The target was a DUF1128 family protein from Paenibacillus: MDLTKPSQENVEYMIEGIKTKLKMASAAAMQASAFSVNNYEDILDVYEVTMGSDRLSISQVEALVSELGRLRQK

The starting nanobody, numbered sequentially along its chain, was: QVQLVESGGGMVQPGGSLRLSCAASGFIFILADNSWVRRAPGKGPEWVSTIERNSSTTNYADSVKGRFTISRDNAKNTLYLQMNSLKPEDTALYYCAAHRRRSGTAHWGQGTQVTVSS

Predicted complex (target, then binder):
Amino acid sequence: MDLTKPSQENVEYMIEGIKTKLKMASAAAMQASAFSVNNYEDILDVYEVTMGSDRLSISQVEALVSELGRLRQK
Amino acid sequence: QVQLVESGGGMVQPGGSLRLSCAASGFIFILADNSWVRRAPGKGPEWVSTIERNSSTTNYADSVKGRFTISRDNAKNTLYLQMNSLKPEDTALYYCAAHRRRSGTAHWGQGTQVTVSS
Repeated sequence: MDLTKPSQENVEYMIEGIKTKLKMASAAAMQASAFSVNNYEDILDVYEVTMGSDRLSISQVEALVSELGRLRQK
Repeated sequence: QVQLVESGGGMVQPGGSLRLSCAASGFIFILADNSWVRRAPGKGPEWVSTIERNSSTTNYADSVKGRFTISRDNAKNTLYLQMNSLKPEDTALYYCAAHRRRSGTAHWGQGTQVTVSS
């Protein structure tokens, strides 16, 4: 997976990875299809920090989830 | 709302030390890289130092290398600048900044004054 190339496939791949890492059970508001390449760079930032962190506090998880909510298409 | 609030400025004699702090709120601190920028009287902004969000990479302007140390505490959402061996030319309003790598979004504080004089 070459995440340096924006695509909807890569967006959805990243969202599913974040959901798995943060243990986000089936929140309908977090469907991967609700995110678009228009926010690719911000989604990639969240992905890199989420996947690269071994220990996230509860408040850090909440902050990352809130940022994903901001990045969703309305 | 995003807030960056600098503190720790003041008057100090040449050769003295100060530690600046920048308290951040209203944004995701762990996603941002941080910088200190200063503005001397009658001059434009001058970049001082940057620390990446993982704290493993720091960079300094040549004019402050070896005298200033940037650090951050992600648990406290706080950025620091330790300033040693201060010189009159370090007199300036010091701003902290938080910037996202890929979106280019940046947030700035109001600044804290550092005055170095005999």

All structures and binding outcomes here were computed predictions, not experimental measurements.

The first mutant, I30Y in the binder's CDR1, had weaker predicted binding than the start, our initial baseline. Ile30 had rested against the target's Val49, Gln60 and Leu64, whereas the tyrosine version could not be placed reliably. The ring was perhaps too bulky for this largely nonpolar patch.

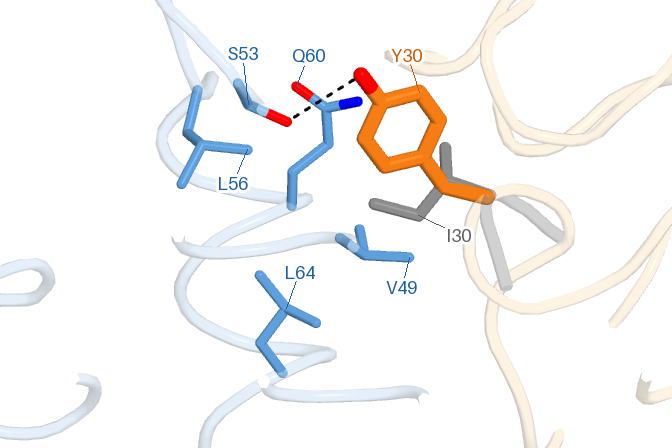
I30Y, with the old side chain gray, the new one orange, and target residues, including Val49, Gln60 and Leu64, blue. Throughout, dashed lines are the polar contacts of just the one model drawn; some don't hold up in repeat predictions, and the text doesn't count them.

At the same position, I30L was predicted to be harmless but no improvement, so isoleucine stayed. Leucine kept the target's Gln60 and Leu64 while losing Val49. A similarly sized aliphatic side chain apparently sufficed.

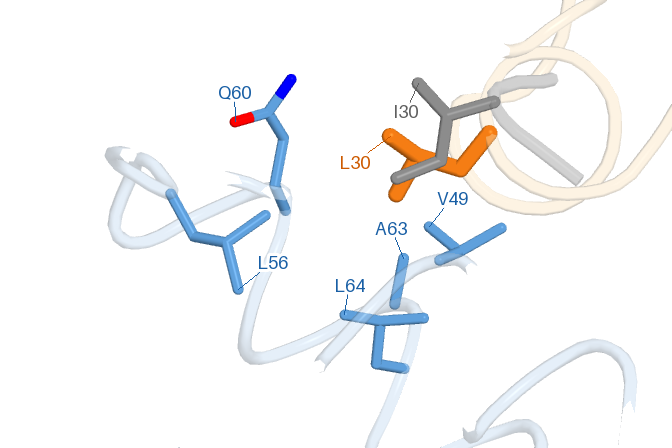
I30L beside target Val49, Gln60 and Leu64.

In CDR3, R100Y was predicted to destabilize the complex. Arg100 had formed salt bridges with the target's Asp42, Asp45 and Glu67. With tyrosine, no dependable binding mode emerged, plausibly because a neutral ring could not offset those clustered negative charges.

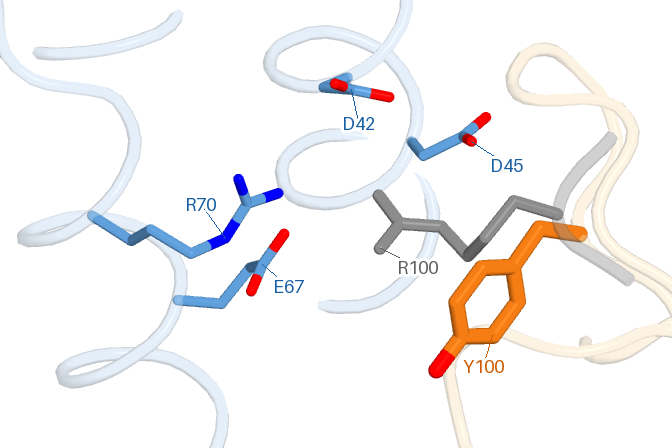
R100Y among target Asp42, Asp45, Glu67 and Arg70.

Histidine there, R100H, also weakened predicted binding and left the nanobody's placement uncertain. Being shorter than arginine and mostly uncharged, it probably could not span the same acids. The baseline kept Arg100.

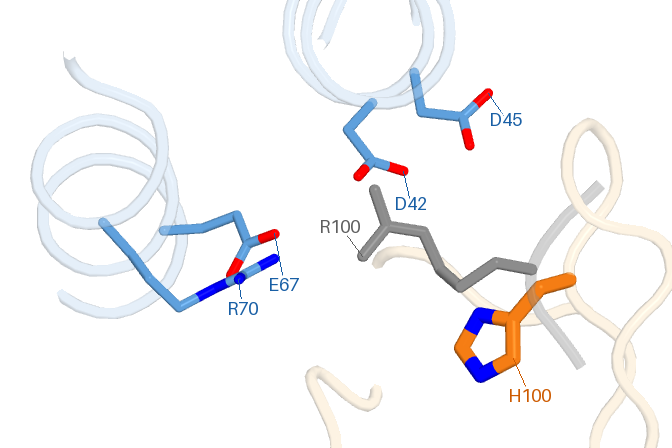
R100H among target Asp42, Asp45, Glu67 and Arg70.

In CDR2, N54V was predicted to stabilize the complex and became the baseline. Asn54 had made no consistent contact, but valine settled against the target's Val49 and Gly52. Glycine leaves a helix surface open, and a compact nonpolar group likely covered it well. The binder's Arg100 also no longer sat near the similarly charged Arg70 of the target.

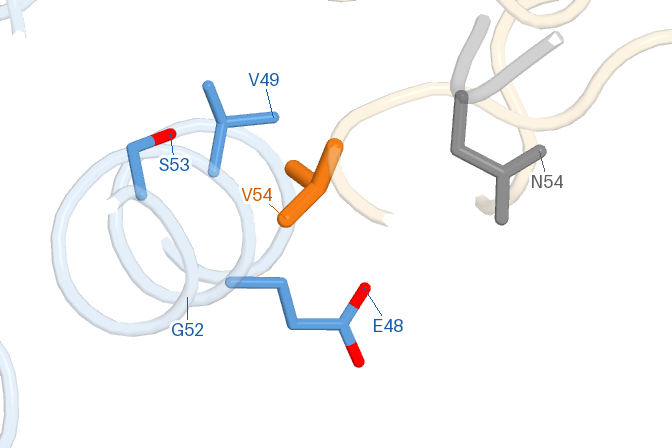
N54V beside target Val49 and Gly52.

Pairing V54F with R102K in CDR3 gave weaker predicted binding. Phe54 retained valine's partners and added the target's Glu48. Arg102 had lain along the target's Glu41, Leu44 and Asp45 and formed a salt bridge with Glu48, but lysine kept only Glu41. Binder Arg100 also neared target Arg70 again. The reduced coverage at 102 was a plausible cause, though neither change was tested alone.

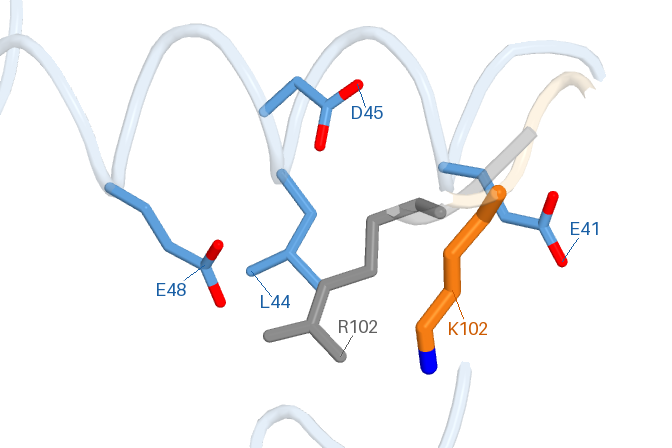
R102K beside target Glu41, Leu44, Asp45 and Glu48.

One residue further along CDR3, S103H left predicted binding about the same and was not kept. Serine had only grazed the target's Asp42, while histidine hydrogen-bonded to it, and binder Arg100 again approached target Arg70. A surface hydrogen bond competes with water, which may be why it bought so little.

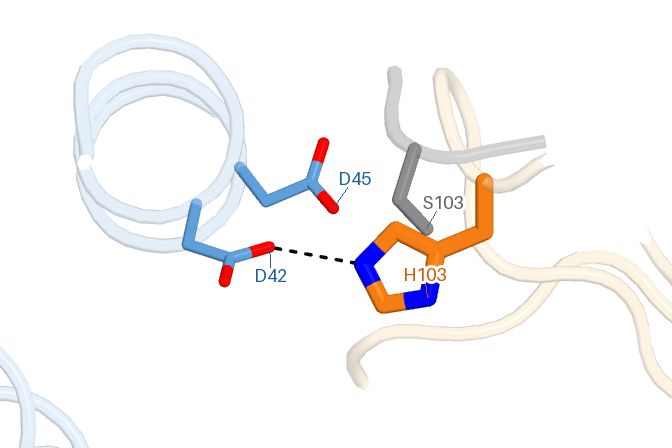
S103H beside target Asp42 and Asp45.

The next mutant combined R53K in CDR2 with R102G and was predicted to be harmful. Arg53 had bridged the target's Asp45 and Glu48 while leaning on Val49; lysine lost the Glu48 bridge. Gly102, lacking a side chain, merely brushed the target's Glu41, Asp42 and Asp45. New contacts from binder Leu31 to target Glu67 and binder Val54 to target Glu48 evidently did not compensate, and either change could have been responsible.

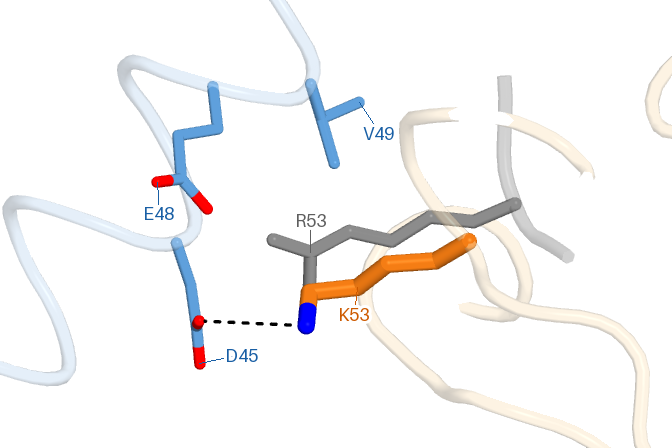
R53K beside target Asp45, Glu48 and Val49.

With R101N in CDR3, predicted binding was weaker. Arg101 had only skimmed the target's Asp45 and Glu48, and asparagine made no lasting contact. Such faint contacts hardly explained the result, although losing a positive charge near an acidic surface might have mattered.

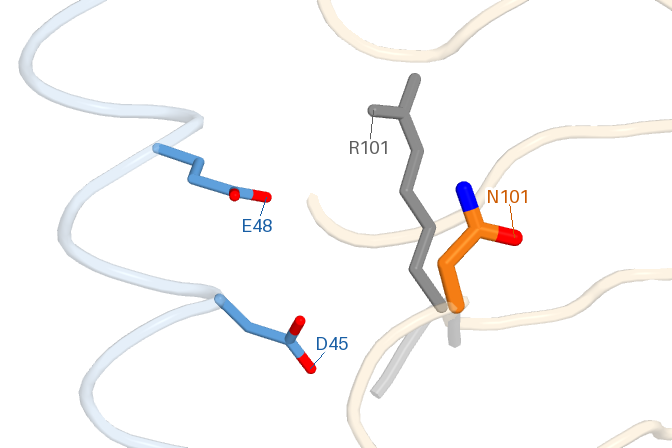
R101N near target Asp45 and Glu48.

Together, V54L and R102V made little difference to predicted binding, and the baseline stood. Leu54 touched the target's Gly52 but not Val49. Val102 lay against the target's Glu41, Asp42 and Asp45, without the Glu48 salt bridge. Elsewhere, binder Asn74 gained a backbone hydrogen bond to target Gln60, and binder Arg100 lost its bridge to target Asp42. Gains and losses may have cancelled, but a charge at 102 appeared dispensable.

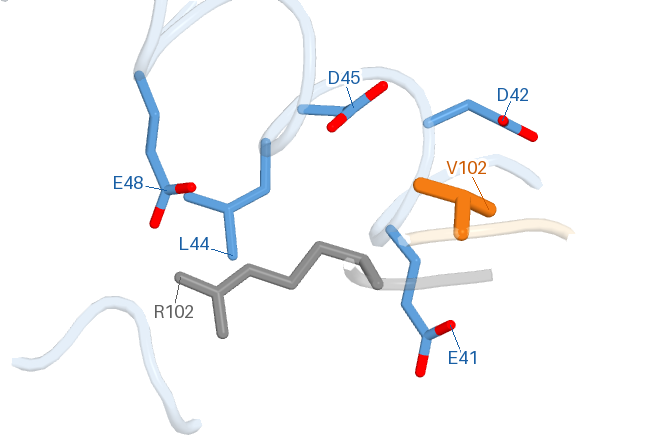
R102V beside target Glu41, Asp42, Leu44, Asp45 and Glu48.

Combining R53Y with R102K was predicted to destabilize the complex greatly. Both arginines had paired with the target's Glu48, and Arg53 with Asp45 too. The mutant had no trustworthy docked arrangement, so lost charge pairing was only a likely explanation, with neither change's share known.

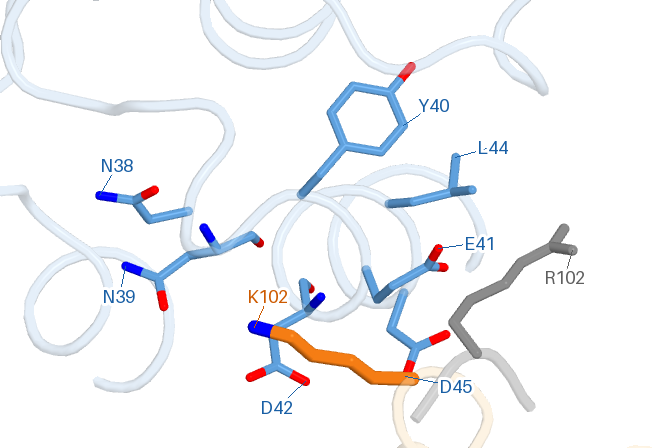
R102K, with the mutant overlaid on the earlier design's pose, near target Glu41, Asp42, Leu44 and Asp45.

A single change, R53W, made predicted binding far weaker, with no clear placement on the target. Tryptophan offered ample surface but no charge for the target's Asp45 and Glu48, and its bulk may also have interfered. Here, replacing Arg53 was enough by itself to cause a large loss.

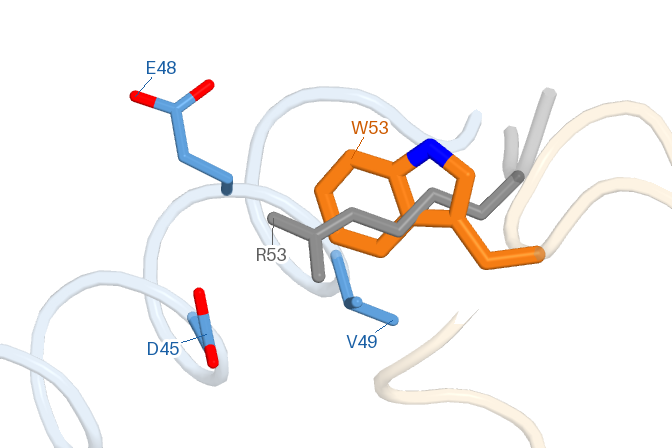
R53W beside target Asp45, Glu48 and Val49.

Back in CDR1, L31V was predicted to be very harmful. In the baseline, Leu31 nestled against the target's Val49 and Leu64; with valine, the modelled complex became unreliable. Valine is also hydrophobic, but it is shorter and branches nearer the backbone, suggesting that reach and shape mattered here.

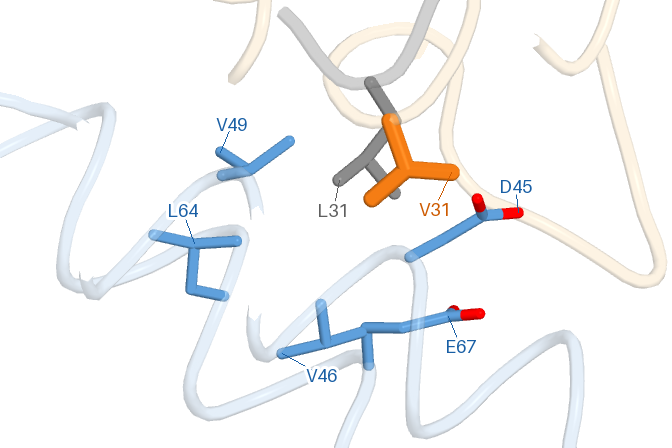
L31V beside target Val46, Val49, Leu64 and Glu67.

The mutant carrying I30S and R53H had much weaker predicted binding and could not be positioned with any certainty. Serine presumably gave up Ile30's nonpolar contact with the target's Val49 and Leu64, and histidine Arg53's salt bridges to Asp45 and Glu48. Their effects could not be separated.

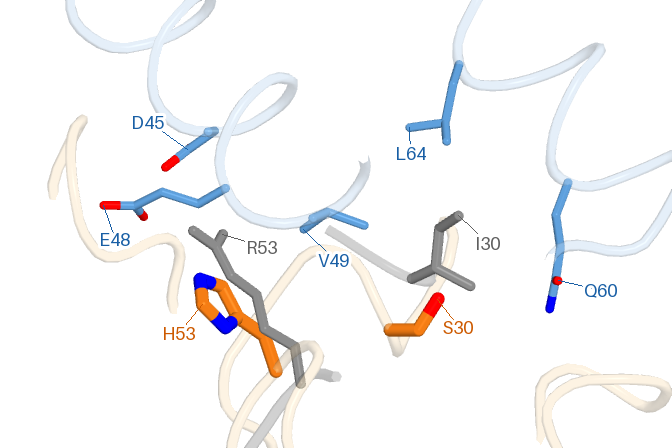
R53H and I30S, overlaid on the earlier design's pose, near target Asp45, Glu48, Val49, Gln60 and Leu64.

Returning to CDR3, R102H strengthened predicted binding and joined Val54 in the baseline. Histidine kept arginine's contacts with the target's Glu41, Leu44 and Asp45, exchanged the Glu48 salt bridge for packing and a hydrogen bond, and added a backbone hydrogen bond to Asp45. Binder Leu31 and Ser103 also picked up target Glu67 and Glu41, respectively. A polar ring seemed to fit this helix face well, even with binder Arg100 back near target Arg70.

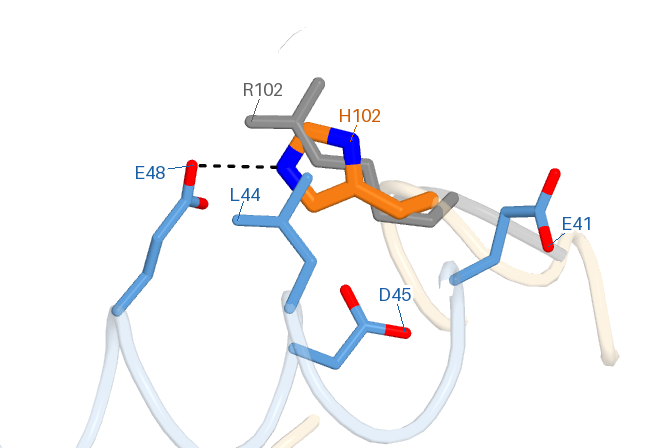
R102H beside target Glu41, Leu44, Asp45 and Glu48.

Next came H102Y with S103G, a pair predicted to be helpful, and both were carried forward. Tyr102 made the same kinds of contact with the same partners as histidine. Ser103 had by then been touching the target's Glu41 and hydrogen-bonding to Asp42 and Asp45; glycine kept only the backbone bond to Asp45. These contacts did not explain the gain. A larger ring or a more accommodating backbone might have helped.

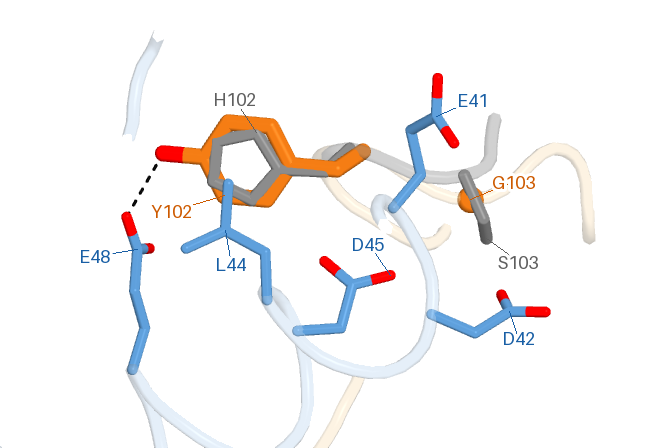
H102Y and S103G beside target Glu41, Asp42, Leu44, Asp45 and Glu48.

On that baseline, I30L with Y102H weakened predicted binding and was set aside. Both positions kept their partners, but binder Arg101 lost a backbone hydrogen bond to target Asp45 and a salt bridge to target Glu48. Since I30L had been neutral in the starting design, suspicion fell on the removal of tyrosine, which may have helped seat the loop.

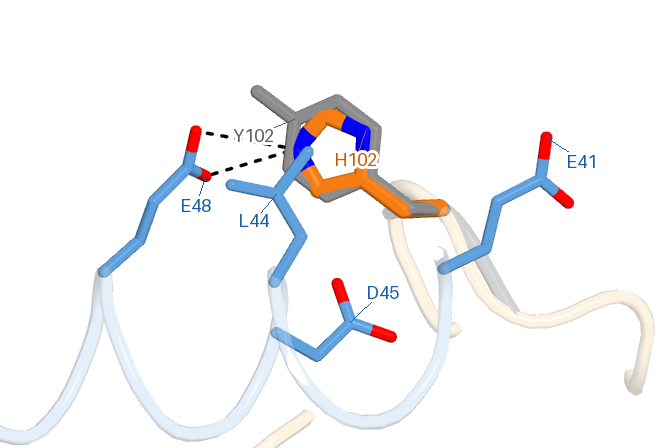
Y102H beside target Glu41, Leu44, Asp45 and Glu48.

The best design overall thus carried N54V, R102Y and S103G, with a confidently modelled interface and far stronger predicted binding than the start: QVQLVESGGGMVQPGGSLRLSCAASGFIFILADNSWVRRAPGKGPEWVSTIERVSSTTNYADSVKGRFTISRDNAKNTLYLQMNSLKPEDTALYYCAAHRRYGGTAHWGQGTQVTVSS

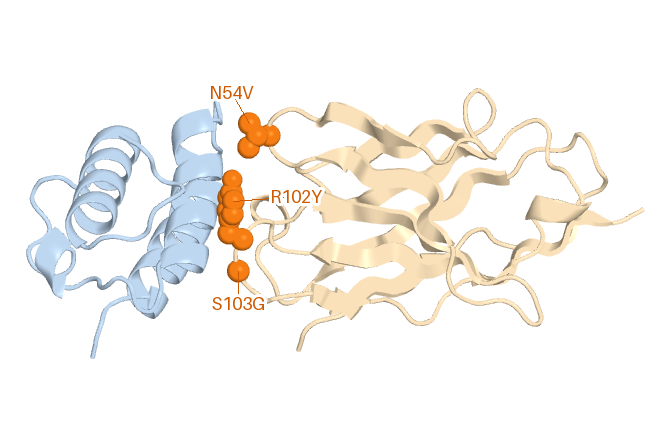
The whole final complex, with the target pale blue, the binder pale orange and the side chains that differ from the start as orange spheres.

So what did this target want from a binder? On its nonpolar patch around Val46, Val49, Ala63 and Leu64, the predictions favored aliphatic CDR1 residues: leucine at 31 and isoleucine or leucine at 30, alongside Ile28, which was never varied. Nearby, they favored a compact valine at binder position 54, over the target's Val49 and Gly52.

For the target's acidic Asp42, Asp45, Glu48 and Glu67, they favored arginines at binder positions 53, 100 and 101. Position 102 did best with a ring able to both pack and hydrogen-bond, especially tyrosine accompanied by Gly103. They argued against trading those three arginines for neutral or aromatic residues, placing a bulky ring at 30, or shortening Leu31.